User: The target is a tail fiber assembly protein from Enterobacteriaceae.

Target sequence: MMSNYALVKNGVVENVVVWDGKGELFSEFVTVELNDDSVASVGWSYDGKEFTPPPEPEKTHEELIAEADAEKQSRLDYASSKIVVWQTKLLMGRKLTTDETASLNAWMDYIDAVTEIDSSSATDICWPEMPKQ

Starting antibody Fv, with each chain numbered sequentially: VH: DVQLQESGPSLVKPSQTLSLTCSVTGDSLSGGRWSWIRKFPGNRLEYMGYVYNDRNTNYNPSLKSRISITRDTSKNQYYLDLNSVTTEDTATYYCANRPVRYWGQGTLVTVSA VL: DIVLTQSPATLSVTPGNSVSLSCRASQSVLILLHWYQQKSHESPRLLIKFAFFLMSGIPSRFSGSGSGTDFTLSINSVETEDFGMYFCQQSYTSLPTFGGGTKLEIK

Here is the predicted structure of the unmutated complex.
């Protein structure tokens, strides 16, 4: 009967294999059968009882700035796309409803707030709340 | 309705400090960002910088060694100090909010010996 | 820095005719491009925000279009009160920049 096995060496999962659990094929490892209640992947730690995922690598200051810049750009792109649809309506000679006008103004205020965010702060950014859709 | 008004000297000698005041009415300085913008002879506009609070300023890199923008919320005024001026700093100086929408009337400052 | 190039530098027009003013950005600013009018001895006045949206109190003969790098301000049937300087300004970067302006003058 074939099952998934974690192959553990020096407290670290080096591989996950399908195996029947018999023989000496993986004798240089601690072999731990995985079932529905236990999960593991390559790189996880094993202490003899539980598997623990590896800690996420710490990000550099430059990586945090780049992430903040990307978030800022993503928010500006999304907000721009929301208001461009109203540009199309107005060009076709249609009027915006009272609710659409309020939404447009809220998105314009949101864009202004996002453009004021200094992404070089990296870690203490309080992003403005997006207008409700 | 927000109104901004510049005040200060119209003539400054080279190497001196240009100091201007912007008085704001119709809104509180607290919570807002407040700008200085100048227009050179020949109609070129330059954004000089803004102040949000005493620790959050953003200055044009071309000016960053010479510029200081500060505020006094109790007087609802904010200030421009531009050190070591030359004749190239002759311009009309405007205060404005940020995002830029409302402008003061502007004050011409001439730098001349 | 994002350079905004406005053309033409001077545009002469007879009242009643229509005109278009160009602003080109050195890189994309999405729709974060704004238009100002400045008449002689006055401070600038915001006409159009976000490339397209006409500010309250601005006559409907003004319109804006464009996105990314190429933007246009159009004035249908120019009136005598429209003569003056027109500037574009981007707010995409934390330090806004302005175009060099277009002077609209009577022909």
């Amino acid at each position: 009967m074939m099952s998934n096995y974690a192959l553990v060496k020096n407290g670290v999962v080096e591989n996950v294999v399908v195996w029947d659990g018999k023989g000496e094929l993986f004798s240089e490892f601690v072999t731990v059968e995985l079932n529905d209640d236990s999960v593991a992947s390559v790189g996880w730690s094993y202490d003899g009882k539980e598997f623990t995922p590896p800690p996420e690598p710490e990000k550099t200051h430059e990586e945090l700035i780049a992430e903040a810049d990307a978030e800022k750009q993503s928010r500006l792109d999304y907000a721009s796309s929301k208001i461009v649809v109203w540009q199309t309506k107005l060009l076709m000679g249609r009027k915006l409803t009272t609710d659409e006008t309020a939404s447009l103004n809220a998105w314009m205020d949101y864009i202004d707030a996002v453009t004021e965010i200094d992404s070089s702060s990296a870690t203490d950014i309080c992003w403005p709340e997006m207008p409700k859709q | 309705d927000v109104q901004l008004q510049e005040s200060g000297p119209s003539l400054v000698k080279p190497s001196q400090t240009l100091s201007l005041t912007c008085s704001v009415t119709g809104d509180s300085l607290s919570g807002g960002r407040w700008s200085w913008i100048r227009k050179f002879p020949g109609n070129r506009l330059e954004y000089m910088g803004y102040v949000y609070n005493d620790r959050n300023t953003n200055y044009n890199p071309s000016l960053k060694s010479r510029i200081s923008i500060t505020r006094d919320t109790s007087k609802n005024q904010y200030y421009l100090d531009l050190n070591s001026v030359t004749t190239e700093d002759t311009a009309t100086y405007y205060c404005a909010n940020r995002p830029v929408r409302y402008w003061g009337q502007g004050t011409l400052v001439t730098v001349s010996a | 820095d994002i350079v905004l190039t406005q053309s033409p530098a001077t545009l002469s027009v007879t009242p009643g005719n229509s005109v278009s003013l160009s602003c080109r950005a050195s890189q994309s600013v999405l729709i974060l491009l704004h238009w100002y009018q400045q008449k002689s001895h006055e401070s600038p006045r915001l006409l159009i925000k976000f490339a397209f949206f006409l500010m309250s109190g601005i006559p409907s003969r003004f319109s804006g279009s464009g996105s990314g790098t190429d933007f246009t301000l159009s004035i249908n049937s120019v009136e005598t009160e429209d003569f003056g300087m027109y500037f574009c300004q981007q707010s995409y970067t934390s330090l806004p920049t302005f175009g060099g302006g277009t002077k609209l003058e009577i022909k």

Reply: All structures and outcomes here are computed predictions of interface quality, untested by experiment.

User: What do VL L32F and F52V do?

Reply: The design scores far below the starting sequence. VL Leu32 in CDR-L1 originally rests against target Leu76, and VL Phe52 in CDR-L2 against target Gln87, Leu90 and Leu91. The new complex cannot be modelled reliably. Phenylalanine may crowd the first site, or valine may underfill the second.

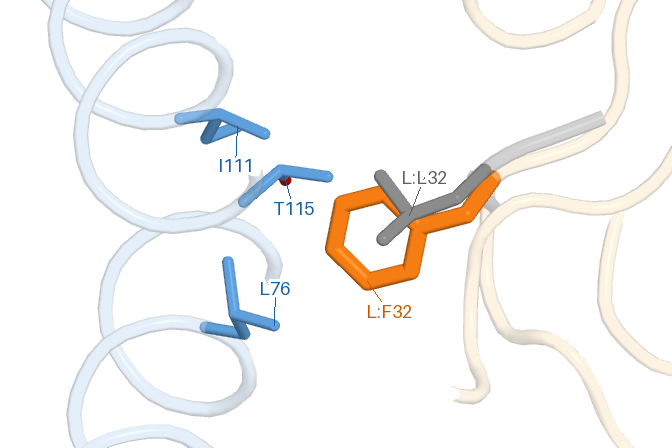
VL L32F near target Leu76, Ile111 and Thr115, with the old side chain gray, the new orange and the target blue. The close-ups each come from a single predicted structure, whose polar contacts are dashed; a bond that most other predictions lack is treated as absent in the text.

User: What about VH R33G and P99Y?

Reply: Predicted affinity decreases sharply. In the parent sequence, VH Arg33 in CDR-H1 forms a salt bridge with target Glu116, and VH Pro99 in CDR-H3 lies against target Asp112. Glycine cannot replace the bridge and tyrosine needs more room, but the pose is too uncertain to show which matters.

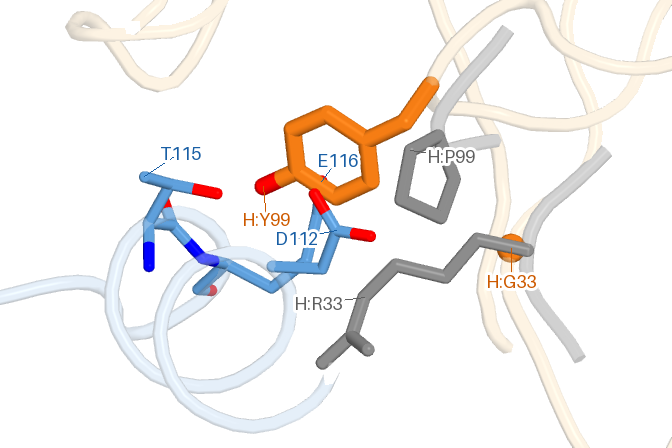
VH R33G and P99Y overlaid on the parent pose, near target Asp112, Thr115 and Glu116.

User: And VL K49F with F52I?

Reply: They bring a large predicted loss, with no dependable pose. Phenylalanine cannot keep the salt bridge from VL framework Lys49 to target Asp112, and isoleucine may cover target Leu90 and Leu91 less well than the VL Phe52 ring.

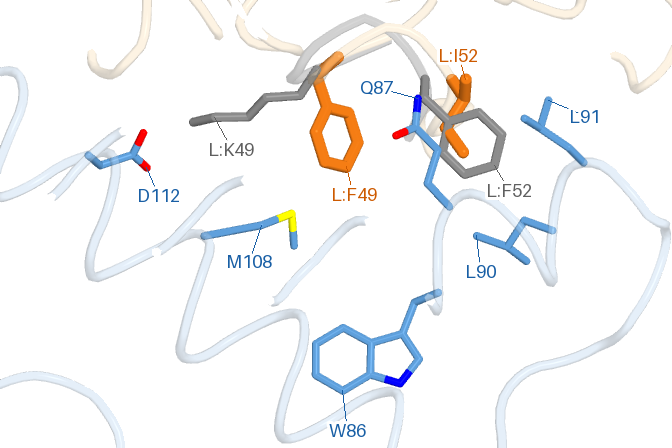
VL K49F and F52I near target Gln87, Leu90, Leu91 and Asp112.

User: How do VH R98Y and VL S91L fare?

Reply: This design ranks far worse. Tyrosine removes the charge that pairs VH Arg98 in CDR-H3 with target Glu116. Leucine adds bulk in CDR-L3, where VL Ser91 only grazes target Thr115. Either could explain why the binder's placement becomes uncertain.

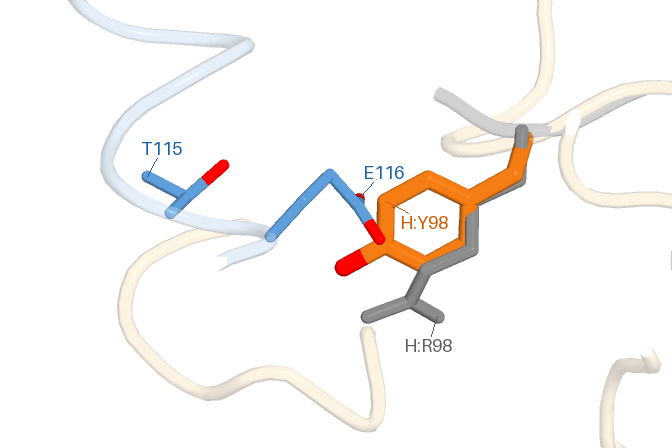
VH R98Y overlaid on the parent pose, near target Thr115 and Glu116.

User: What happens with VH Y50V and VL L30K?

Reply: Predicted affinity drops steeply. VL Leu30 in CDR-L1 leans on target Leu76 and Asp77, and although lysine could in principle pair with that aspartate, no convincing pose emerges. VH Tyr50 in CDR-H2 only brushes target Glu116, so contacts say little about its part.

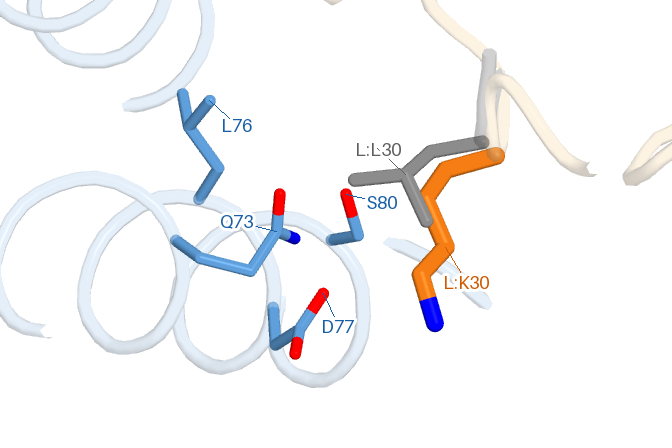
VL L30K near target Leu76, Asp77 and Ser80.

User: And VH R98K with VL F50N?

Reply: The design scores about level with the parent sequence, which is kept. VH Lys98 retains the salt bridge to target Glu116. In CDR-L2, VL Phe50 covers target Met108 and Ile111, while asparagine reaches only Met108.

The pose shifts: VH Tyr52 and Asn58 gain hydrogen bonds to the target Glu116 backbone, while VL loses contacts, including Lys49's salt bridge. These changes may cancel.

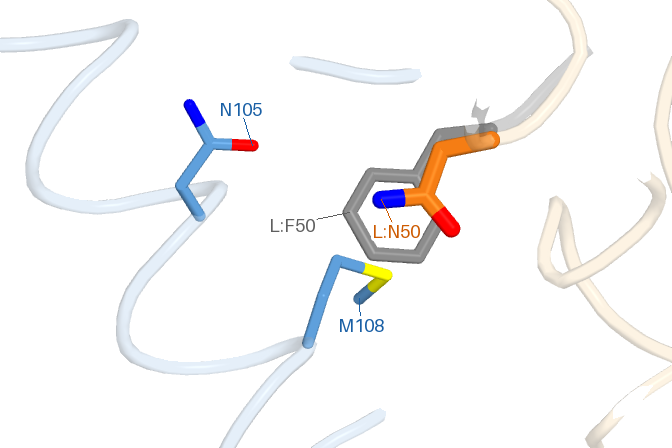
VL F50N near target Asn105 and Met108, with the parent overlaid on the new pose.

User: What follows from VH Y50R and VL Y92H?

Reply: A predicted loss. VL Tyr92 in CDR-L3 lies against target Gln73 and hydrogen-bonds to it, which the shorter histidine may not manage. Arginine at VH 50 might seem suited to nearby target Glu116, but no reliable pose supports that pairing.

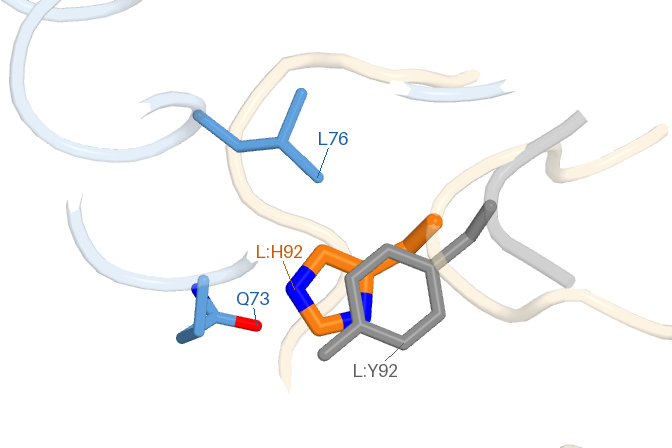
VL Y92H near target Gln73 and Leu76.

User: How about VL L30G and L32I?

Reply: The design ranks worse, and its pose is unresolved. Both original leucines touch target Leu76. Glycine removes one side chain and loosens the loop, while isoleucine branches closer to the backbone, so either may disturb this hydrophobic contact.

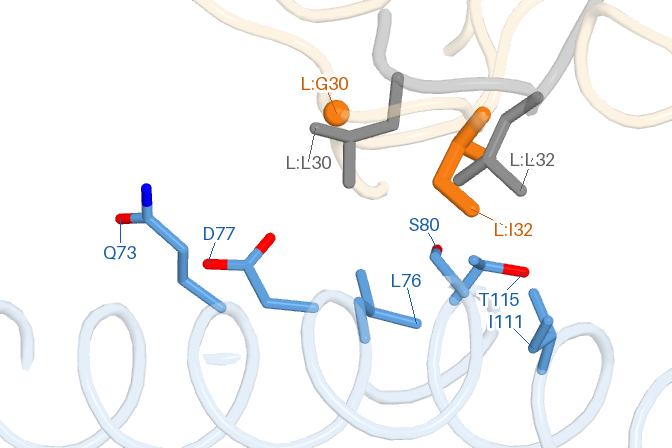
VL L30G and L32I near target Leu76 and Asp77.

User: What do VH R33S and VL S91N give?

Reply: Predicted affinity increases, and this becomes the parent sequence. VH Ser33 hydrogen-bonds to target Glu116 in place of the salt bridge. VL Asn91 hydrogen-bonds to target Asp112, where serine merely skimmed Thr115. VH Tyr52 and Asn58 also bond to the target Glu116 backbone. Compact polar groups seem to suit this acidic patch, though neither substitution can be credited alone.

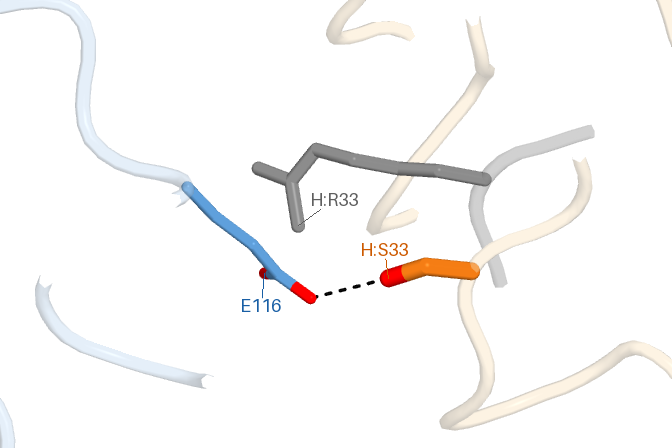
VH R33S beside target Glu116.

User: What about VH Y50I and VL Y92W?

Reply: They score far below the new parent sequence, without a trustworthy pose. VH Tyr50 now rests on target Glu116, and VL Tyr92 contacts target Gln73 and Leu76. Both replacements lack the hydroxyl and change the shape, possibly spoiling either fit.

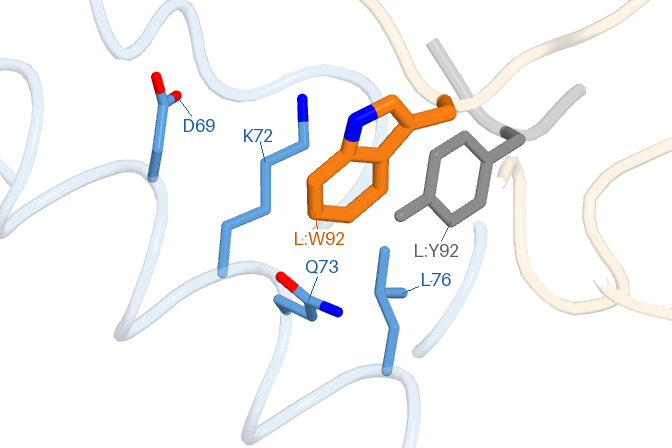
VL Y92W near target Lys72, Gln73 and Leu76.

User: And VH S33G with R98Y?

Reply: The predicted loss is large. Glycine gives up VH Ser33's hydrogen bond to target Glu116. VH Arg98 bridges to that glutamate and bonds to target Thr115 and the Asp112 backbone, a network tyrosine is unlikely to reproduce. The resulting placement is uncertain.

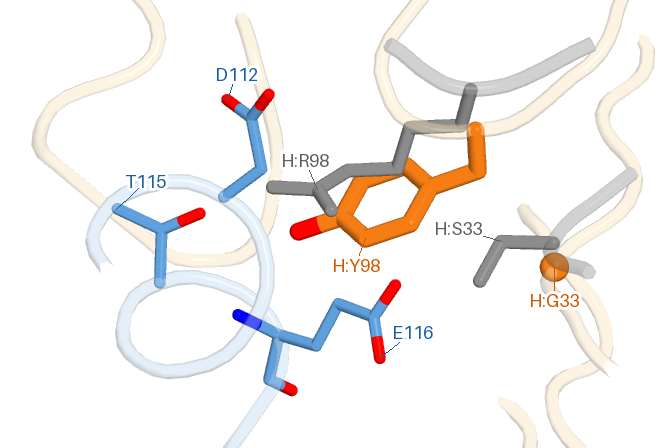
VH S33G and R98Y overlaid on the parent pose, near target Asp112, Thr115 and Glu116.

User: How do VL I31L and F52Q compare?

Reply: They rank far worse and leave the pose undetermined. In the parent sequence, VL Ile31 in CDR-L1 sits against target Ser80, Ile83 and Val84, and VL Phe52 against target Gln87. Leucine is the milder change, and every replacement of VL Phe52 so far accompanies a large loss, suggesting that its ring matters.

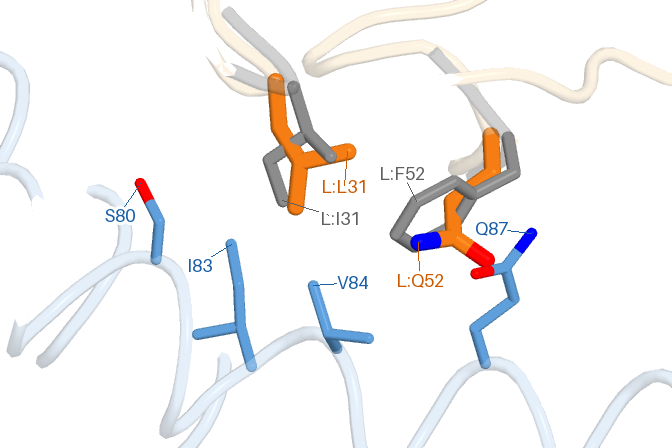
VL I31L and F52Q overlaid on the parent pose, near target Ile83, Val84 and Gln87.

User: What happens with VH R98K and P99L?

Reply: This design scores far above the parent sequence and replaces it. VH Leu99 reaches target Thr115 as well as Asp112, which proline already touched. VH Lys98 bonds to the target Thr115 backbone, but lacks arginine's salt bridge and sits near the like-charged target Lys72.

The pose shifts, bringing VH Tyr50 and Tyr52 against target Asp118, while VH Ser33 now bonds to target Glu116 through its own backbone. Better overall fit may outweigh the poorer charge pairing, but the two substitutions cannot be separated.

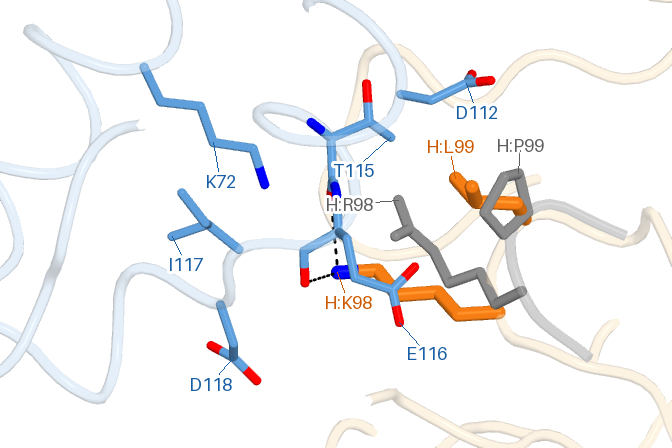
VH R98K and P99L near target Lys72, Asp112, Thr115 and Glu116, with the parent overlaid on the new pose.

User: And VH G32Y with Y52H?

Reply: Predicted affinity is essentially unchanged, so neither is kept. In CDR-H1, VH Tyr32 only grazes target Glu116, as glycine does. In CDR-H2, VH His52 keeps tyrosine's contact with target Asp118 and adds a hydrogen bond, perhaps offset by VH Tyr50 no longer nestling against that aspartate.

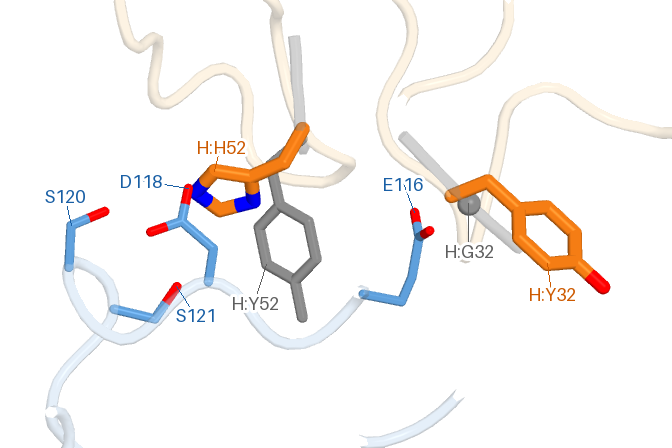
VH G32Y and Y52H near target Glu116 and Asp118.

User: What about VH Y50L and VL F50R?

Reply: Predicted affinity decreases greatly, and no reliable pose remains. Leucine cannot make VH Tyr50's hydrogen bond to target Asp118. Arginine puts a charge where VL Phe50 meets hydrophobic target Ile83, Met108 and Ile111, which may be harder to accommodate than the earlier neutral asparagine.

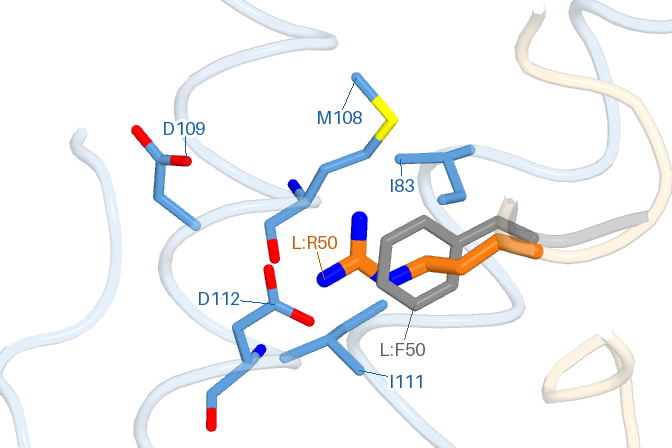
VL F50R overlaid on the parent pose, near target Ile83, Met108 and Ile111.

User: How do VH Y52S and VL I31L do?

Reply: The design ranks about the same, and the parent sequence stays. VH Ser52 loses tyrosine's contact with target Asp118, and VH Ser33's backbone bond disappears, at little apparent cost. VL Leu31 meets target Ser80, Ile83 and Val84 just as isoleucine does. That tolerance points toward F52Q as the cause of the earlier loss, although the parent differed.

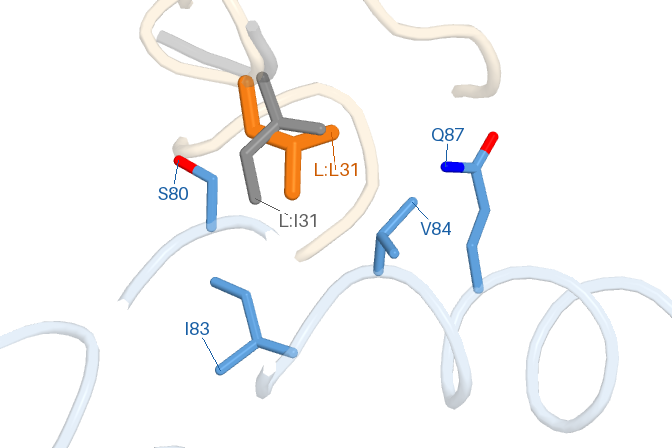
VL I31L near target Ser80, Ile83 and Val84.

User: And VL L30A with I31L?

Reply: They give a predicted gain and are carried forward. VL Ala30 only skims target Asp77 and Ser80, giving up leucine's closer contact with these and Leu76. VL Leu31 keeps its neighbours and adds a backbone hydrogen bond to target Ser80. VL Tyr92 gains contact with target Asp77, while VL Phe50 leaves target Ile83 and VH Tyr50 loosens from target Asp118. Alanine may let the loop settle closer without glycine's flexibility, though its effect is not isolated.

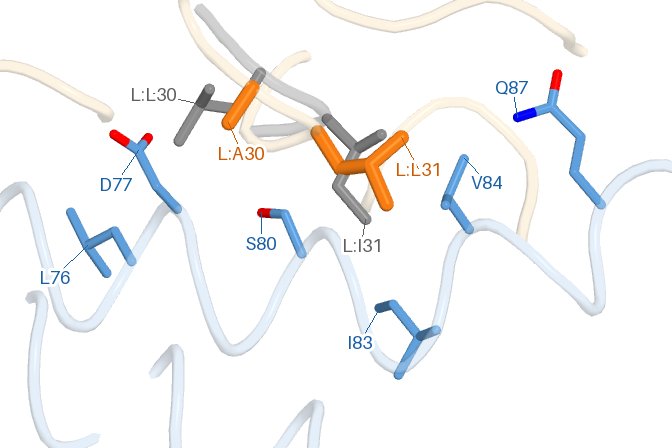
VL L30A and I31L near target Asp77, Ser80, Ile83 and Val84.

User: Which design is best overall?

Reply: This last one ranks far better than the start and has a confidently predicted interface. It carries VH R33S, R98K and P99L, and VL L30A, I31L and S91N.

Final sequence: VH: DVQLQESGPSLVKPSQTLSLTCSVTGDSLSGGSWSWIRKFPGNRLEYMGYVYNDRNTNYNPSLKSRISITRDTSKNQYYLDLNSVTTEDTATYYCANKLVRYWGQGTLVTVSA VL: DIVLTQSPATLSVTPGNSVSLSCRASQSVALLLHWYQQKSHESPRLLIKFAFFLMSGIPSRFSGSGSGTDFTLSINSVETEDFGMYFCQQNYTSLPTFGGGTKLEIK

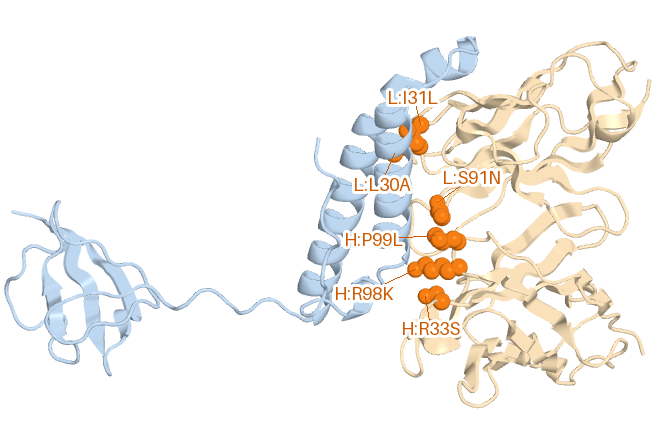
The final complex, with the target pale blue, the binder pale orange and the substituted side chains as orange spheres.

User: What does this target want from a binder?

Reply: The predictions favor hydrophobic VL side chains along its helices: Leu31 on target Ile83 and Val84, Leu32 on target Leu76 and Ile111, and Phe50, Phe52 and Phe53 over the surface that includes target Trp86, Leu90, Leu104 and Met108. VL Tyr92 suits target Gln73 and Asp77, with a small alanine nearby at VL 30.

Around target Asp112, Thr115 and Glu116, they favor compact polar residues at VH 33 and VL 91, lysine or arginine at VH 98, and leucine at VH 99. VH Arg101 supplies a salt bridge to target Asp112, while VH 52 tolerates variation.

They disfavor replacing VH Tyr50 or VL Leu32, Phe52 or Tyr92, as well as glycine at VH 33 or VL 30, tyrosine at VH 98 or 99, and a positive charge at VL 30 or 50. Because all substitutions come in pairs, each individual preference remains an inference.